# Mutating a minibinder against a Streptococcus merionis acetyltransferase

The target was an acetyltransferase from Streptococcus merionis, possibly a single domain of the full protein, and the binder was a 90-residue minibinder. All structures were predicted, and every outcome rests on an interface score computed from them, not on a measurement.

Target sequence: MDFSAFSSYQVLDINDDLAIEKAYTICQSNPLYYDHCPPFVTKESLKETITYCPPDSGLENKHFFLLMEQDSPLAIVDLIESYPDPDTSLLGLFMVNASYQGQGLGSQLVEELCDFLKRSGFQRLRLGWIKGNPQAEAFWLKNAFQVIEEKESLEGHHIVVAQRIL

Starting design: GVQEFADFLKSKTVEGIKLQAYYQYIAGALDQLAKEVLAFEKAGEEKKADRLIDIARQLRRAKFAVSQQGMTEGLKELQIALAEEALKII

This is the structural model for those sequences.
């Protein structure tokens, strides 16, 4: 998939140390996210994310990138296409730089992403958030996601799984 | 794009298809289809846009099947037929 056209912002793939530094800046701007989902991010854990895929998925389905406005990192996207099935994409991480929050940017990007995934032949976008995170719950429900299950992660976190029909 | 993907499949036997090359060609076809869908939506050609979306969905299901079980003659023929139908629309 070519994500260069889904929004008006420039896409920068997260595949080197310079891109990792920019991604880390966004993560540092969101300490409340990590209060719900410890441990706090490191540059090393972001580097590990470059090659992380769910079981039975490969790097050909992995999209890990920044959205940029000139030199300013706006958001991180980690998306796995065709997981767990060919009709579904998994959004593993979506995080907006705190400097750009509160202006509707997050909802605009979600809408543009959903429209792009539909044009690309997907039927569903799926994601999860930590149960008891009120900001995540409010944001995703507002963006037309519906809860489909709750599960426990290997780390013992209670995860709300939700999806949007495209 | 879609023409190059159809030509790639037609030029090869099932055994002659390298999966890495297949993934590149089908990605290019699906990327073109997404662009053509947007163009048809903006032009008010919703039936054409909807048909191309359905072709893209079927190609993704075929790609997934290839990734799980390898290329088959049936999957090759299906994907050629889908690509040729898309070419008549775009």
């Amino acid at each position: 998939m070519d994500f260069s056209a889904f929004s008006s912002y420039q896409v920068l793939d997260i595949n080197d140390d310079l891109a990792i530094e920019k991604a880390y800046t966004i993560c540092q701007s969101n300490p409340l996210y990590y209060d719900h989902c410890p441990p706090f991010v490191t540059k090393e854990s972001l580097k590990e994310t470059i090659t992380y895929c769910p079981p039975d998925s490969g790097l050909e389905n992995k999209h890990f990138f920044l959205l940029m406005e000139q030199d300013s990192p706006l958001a991180i996207v980690d998306l796995i296409e065709s997981y767990p099935d060919p009709d579904t994409s998994l959004l593993g991480l979506f995080m907006v730089n705190a400097s750009y929050q509160g202006q509707g940017l997050g909802s605009q990007l979600v809408e543009e992403l959903c429209d792009f995934l539909k044009r690309s032949g997907f039927q569903r976008l799926r994601l999860g958030w930590i149960k008891g995170n009120p900001q995540a719950e409010a944001f995703w429900l507002k963006n037309a996601f519906q809860v489909i299950e709750e599960k426990e992660s290997l780390e013992g976190h209670h995860i709300v799984v939700a999806q949007r029909i495209l | 794009g879609v023409q190059e993907f159809a030509d790639f499949l037609k030029s090869k036997t099932v055994e002659g298809i390298k999966l890495q090359a297949y993934y590149q060609y089908i990605a290019g076809a699906l990327d073109q289809l997404a662009k053509e869908v947007l163009a048809f939506e903006k032009a008010g050609e919703e039936k054409k846009a909807d048909r191309l979306i359905d072709i893209a969905r079927q190609l993704r299901r075929a790609k997934f099947a290839v990734s799980q079980q390898g290329m088959t003659e049936g999957l090759k023929e299906l994907q050629i037929a889908l690509a040729e139908e898309a070419l008549k629309i775009i």

The starting design met the target with its second and third helices. From helix 2, D31 lay against the target's N-terminal M1 and D2, while A34, V37 and L38 gathered around the helical target residue R119. From helix 3, R57, R60, R61, K63 and F64 spread over the target's S120 to Q123, its strand residue E81 and its loop from D85 to D87. Each mutant was made from the running best and compared with it.

## 1. E41D

The binder's E41, in helix 2, only grazed the target's R119. Shortening it to aspartate gave a mutant that was inferior by the score. D41 held no lasting contact with the target. It kept the negative charge but was one methylene shorter, so it probably could not reach the arginine.

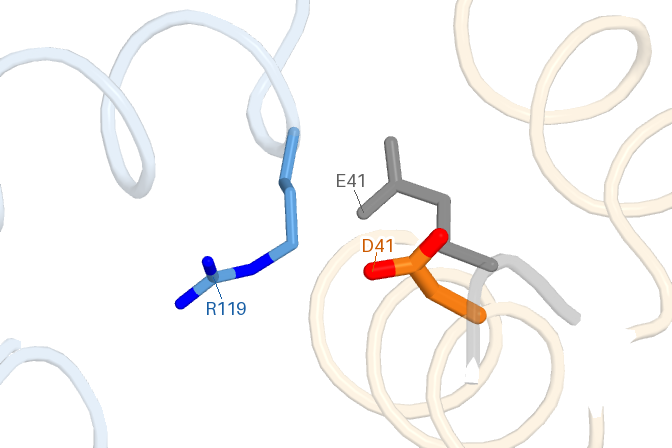
E41D beside the target's R119, with the old side chain in gray, the new one in orange and target residues in blue. Here and below, any dashes link polar atoms that lie close in one sampled model; a bond that most other predictions lack is treated as absent in the text.

## 2. R57K

In helix 3 of the binder, R57 rested against the target's G121 and Q123. With lysine there, the score was essentially unchanged, and the starting design remained the running best. K57 covered the same residues, and the binder's Y23 settled against the target's E60. A long, positively charged side chain seemed sufficient, with no particular need for the guanidinium group.

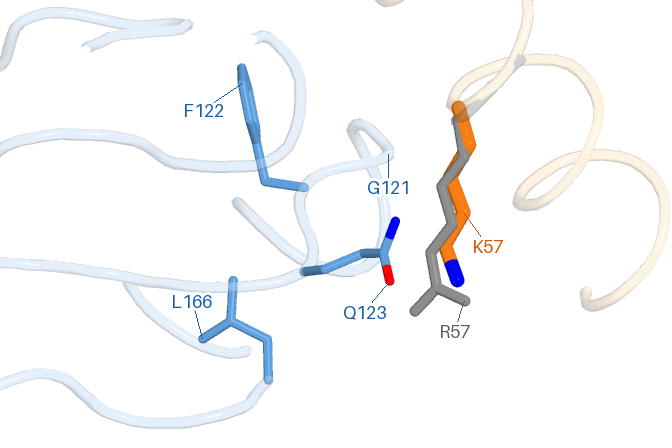
R57K with the target's G121, F122, Q123 and L166.

## 3. D31M

The binder's D31 lay against the target's M1 and D2 and hydrogen-bonded to the backbone of D2. By the score, methionine was inferior. M31 still touched D2 but lost both M1 and the hydrogen bond. Elsewhere, binder Y23 met target E60 and binder K63 hydrogen-bonded to target N61. Those gains apparently did not make up for removing a carboxylate suited to the exposed backbone of the target's N-terminus.

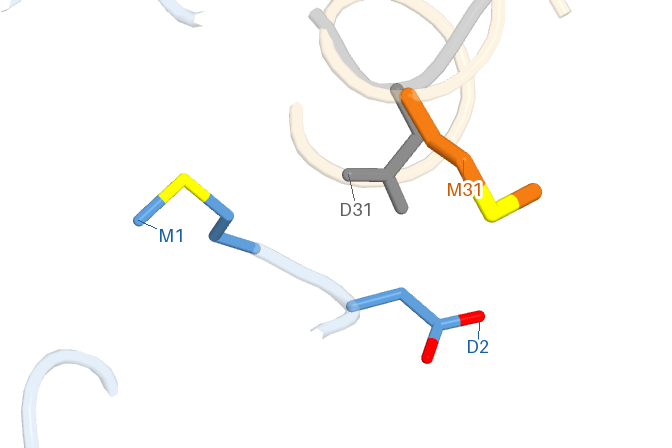
D31M with the target's M1 and D2.

## 4. R60V

The binder's R60, in helix 3, touched the target's M1, S120, G121 and F122, formed a salt bridge with E81 and hydrogen-bonded to the backbone of S120. The valine mutant was far inferior by the score. The prediction could no longer place the binder with confidence. Valine lacks arginine's reach, charge and hydrogen-bond donors, so it presumably could not tie these separate parts of the target together.

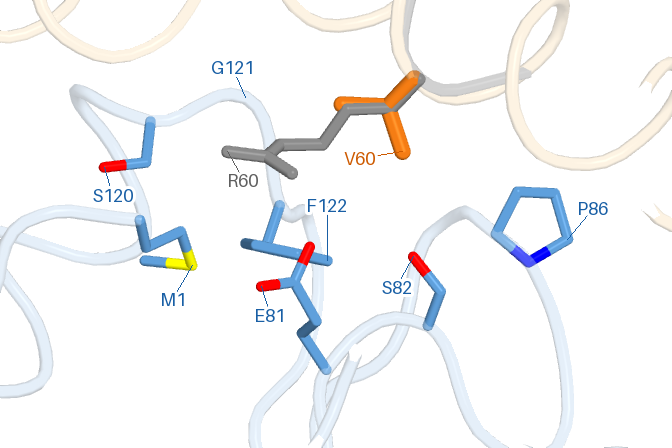
R60V laid onto the earlier design's pose, with the target's M1, E81, S82, P86, S120, G121 and F122.

## 5. I53W

I53, in the binder's helix 3, brushed the target's K118, R119 and G121. Tryptophan in its place proved far inferior by the score. No reliable binding pose emerged. One possible reason is that the gap beside the end of the target's helix was too narrow for an indole ring, since light contact need not mean spare room.

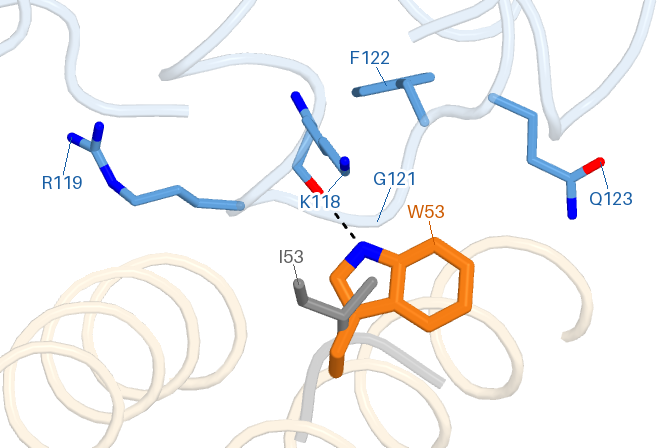
I53W with the target's K118, R119, G121, F122 and Q123.

## 6. Y23Q

The binder's Y23, in helix 2, made only glancing contact with the target's E60. The glutamine mutant was superior by the score and became the running best. Q23 lay against E60 and hydrogen-bonded to it. A flexible side chain ending in an amide donor probably met the carboxylate more easily than the rigid tyrosine ring had.

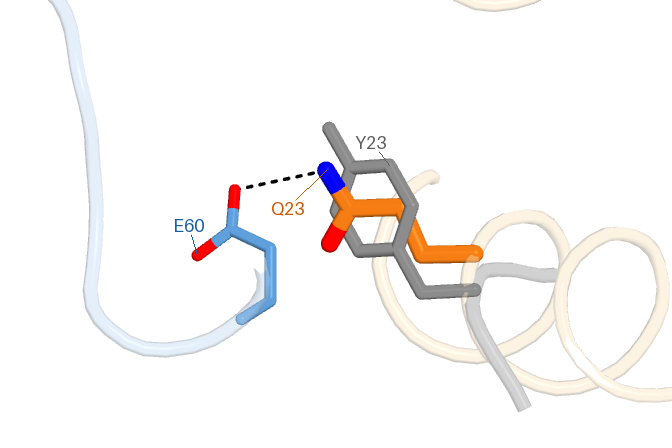
Y23Q with the target's E60.

## 7. A34P

A34, in the binder's helix 2, sat against the target's R119. Proline here was far superior by the score, and the running best now carried Y23Q/A34P.

P34 touched the target's F116 and S120 as well as R119. Other binder residues also shifted: D31 gained a hydrogen bond to the backbone of target M1, and E41 and I53 closed onto target R119. Meanwhile, binder R60 left target G121 and binder K63 lost its salt bridge with target E81. Proline usually strains a helix, but its compact nonpolar ring may have fitted this patch and reseated the neighboring residues.

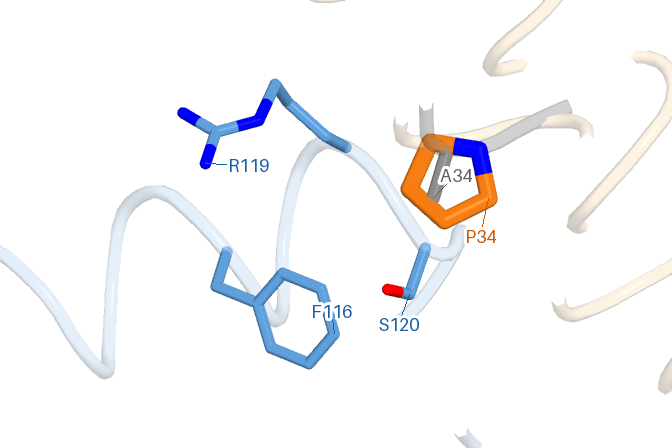
A34P with the target's F116, R119 and S120.

## 8. E41Y

In the running best, the binder's E41 leaned on the target's R119. Replacing it with tyrosine was inferior by the score. Y41 did not stay in contact with the target. Since aspartate had also lost touch, the position seemed to need glutamate's combination of length and negative charge.

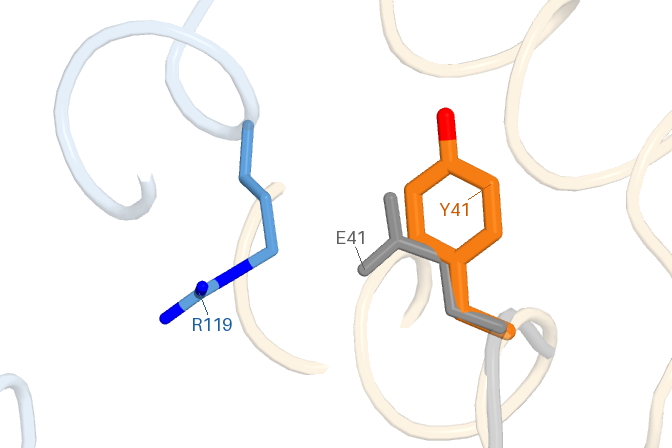
E41Y with the target's R119.

## 9. A56L

The binder's A56, in helix 3, just reached the target's S120 and G121. Leucine scored about level with it and was not carried forward. L56 made firmer contact with S120, but binder P34 lost target F116 and binder R57 lost target G121. The added bulk appeared to trade contact in one place for contact in others.

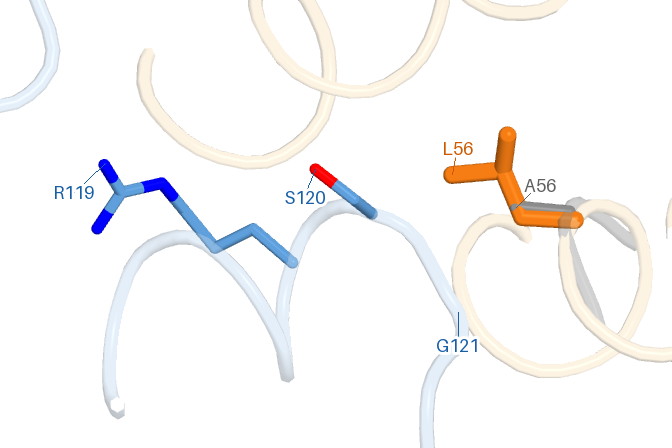
A56L with the target's R119, S120 and G121.

## 10. K35M

In the running best, K35 in the binder's helix 2 formed a salt bridge with the target's D2. Changing it to methionine made little difference to the score, and lysine was kept. M35 had no persistent target contact, which suggested that the salt bridge contributed little. Ion pairs exposed to water often do, although exposure is only a possible explanation here.

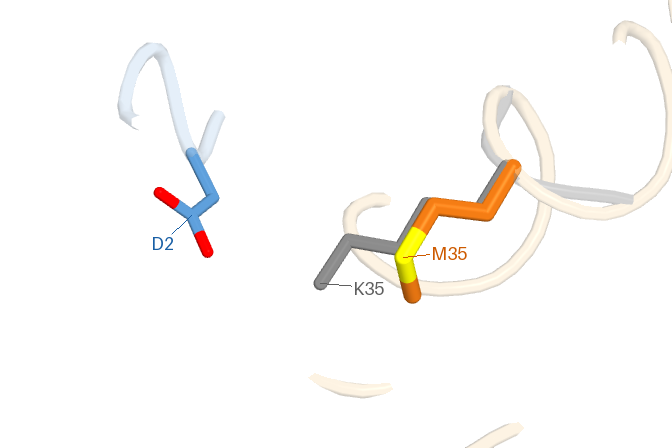
K35M with the target's D2.

## 11. R61P

The binder's R61, in helix 3, lay on the target's P86, formed a salt bridge with D87 and hydrogen-bonded to Q123. The score rated proline far inferior. P61 only skimmed P86 and D87. Binder R60 regained target G121, but binder D31 lost its hydrogen bond to target M1, and binder E41 and I53 came away from target R119. Both the missing polar contacts and a disturbed helix 3 could have contributed, and this mutant could not separate them.

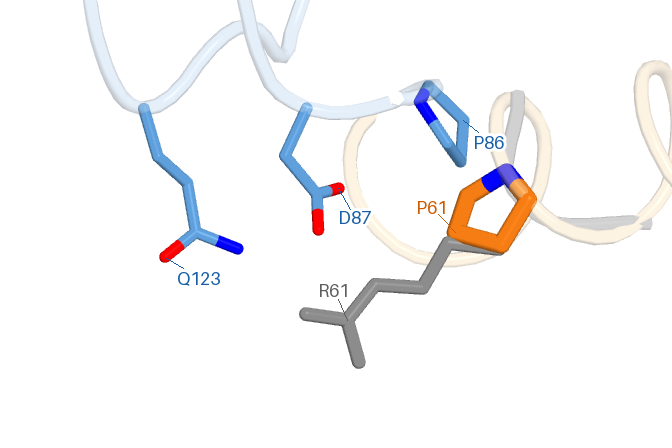
R61P with the target's P86, D87 and Q123.

## 12. F64L

F64, in the binder's helix 3, rested on the target's P86. The leucine mutant was inferior by the score, and by a wide margin. L64 still touched P86, but binder R60 lost its packing against target S120. Aromatic rings pair well with proline rings, and a branched aliphatic side chain may have been a poor substitute for that flat face.

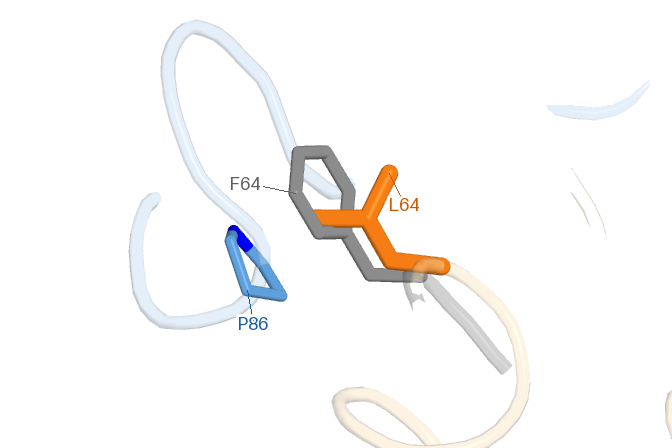
F64L with the target's P86.

## 13. F64Q

The same binder phenylalanine, lying on the target's P86, was next changed to glutamine. This was inferior by the score. Q64 also kept contact with P86, again suggesting that the ring mattered more than contact alone. The contacts did not clearly explain why glutamine cost less than leucine, but the order argued against a simple need for hydrophobicity.

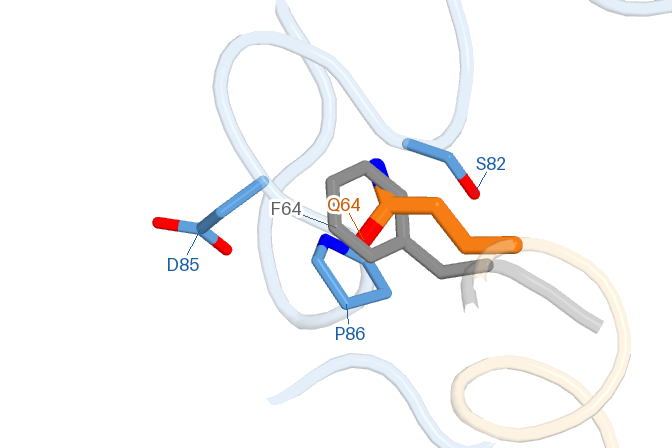
F64Q with the target's S82, D85 and P86.

## 14. F64E

Glutamate was then tried in place of the binder's F64, over the target's P86. It came out far inferior by the score. The binder's position on the target became uncertain. Besides removing the ring, the mutation brought a negative charge near the target's D85 and D87, which may explain why it fared worse than the similarly shaped glutamine.

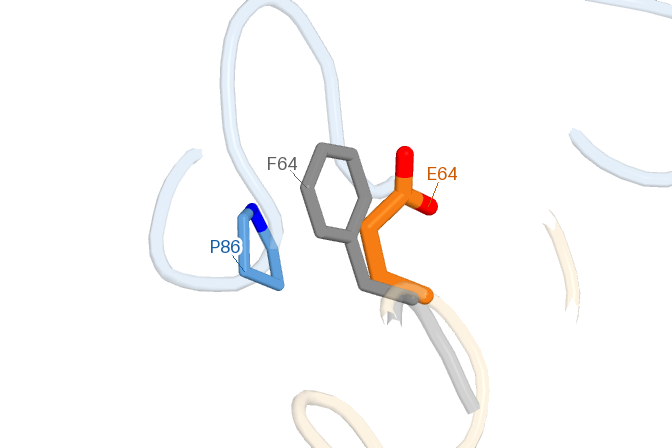
F64E laid onto the earlier design's pose, with the target's P86.

## 15. R60D

In the running best, the binder's R60 touched the target's M1, S120 and F122, and retained its salt bridge to E81 and hydrogen bond to the S120 backbone. By the score, aspartate was far inferior. The prediction found no convincing arrangement of the pair. Like valine, aspartate lacked the reach and positive charge for those interactions, and it may also have repelled E81.

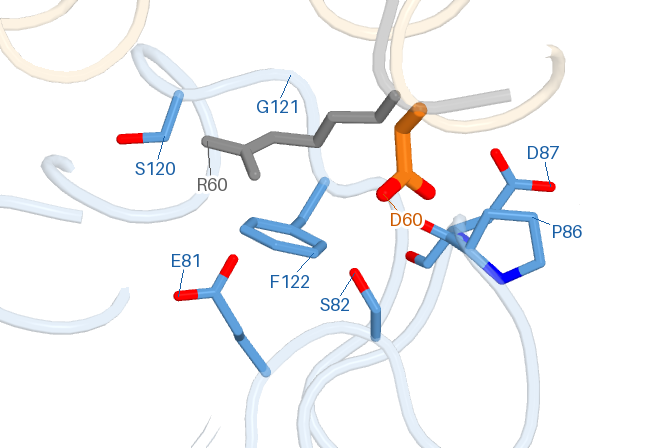
R60D laid onto the earlier design's pose, with the target's E81, S82, P86, D87, S120, G121 and F122.

## 16. V37Q

The binder's V37, in helix 2, pressed against the target's R119. Glutamine made the design far inferior by the score. Q37 still touched R119, but binder E41 no longer did. That small change in contacts did not fully account for the drop. A compact nonpolar side chain may have suited the aliphatic stem of R119 better than a longer, polar one.

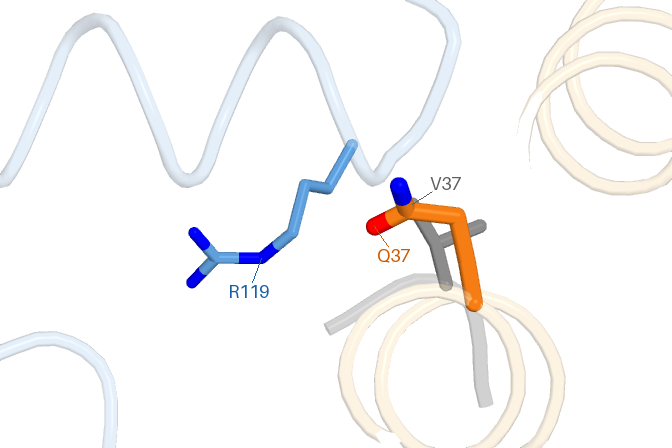
V37Q with the target's R119.

## 17. R60Y

Tyrosine replaced the binder's R60, which bridged the target's M1, E81, S120 and F122. The result was far inferior by the score. The binder could not be placed reliably. A large aromatic residue had now failed alongside a small nonpolar one and an acidic one, suggesting that the site needed arginine's long, flexible, positively charged side chain rather than bulk alone.

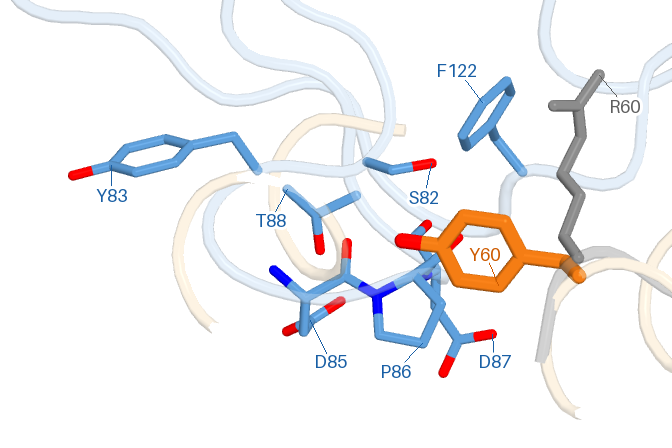
R60Y laid onto the earlier design's pose, with the target's S82, Y83, D85, P86, D87, T88 and F122.

## The final design

The best design overall was Y23Q/A34P. It was far superior to the start by the score, and its interface was predicted with confidence. A34P gave the larger gain. Q23's hydrogen bond to the target's E60 was not among the main contacts of the final model, so its lasting contribution was less certain.

Final design: GVQEFADFLKSKTVEGIKLQAYQQYIAGALDQLPKEVLAFEKAGEEKKADRLIDIARQLRRAKFAVSQQGMTEGLKELQIALAEEALKII

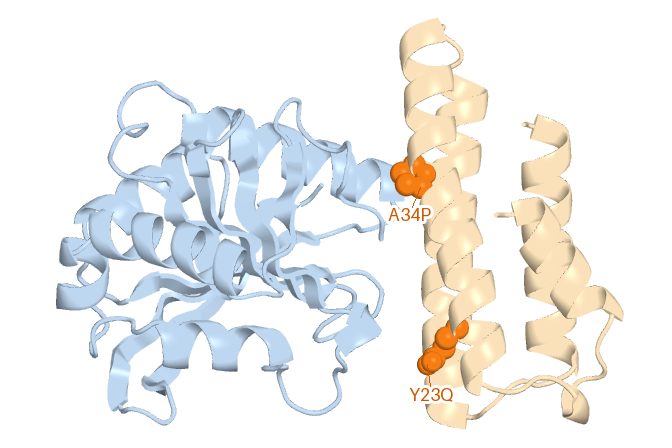
The final complex, with the target in pale blue, the binder in pale orange and the side chains that differ from the start as orange spheres.

## What this target wants from a binder

On the binder's helix 3, the predictions favored arginine at 60 to link the target's E81 with the S120 backbone, arginine at 61 to reach D87 and Q123, and phenylalanine at 64 to cover P86. On helix 2, they favored a close fit around the target's R119, with proline at 34, a compact nonpolar valine at 37 and a full-length glutamate at 41. Aspartate at binder position 31 suited the target's N-terminal backbone, and glutamine was preferred to tyrosine at 23, near the target's E60. Binder positions 35, 56 and 57 each tolerated the one substitution tried.

The predictions disfavored replacing the binder's R60 or F64, including with acidic residues that would face the target's own acidic groups. They also disfavored tryptophan at binder position 53, glutamine at 37 and proline at 61, so the benefit of proline at 34 appeared specific to that site.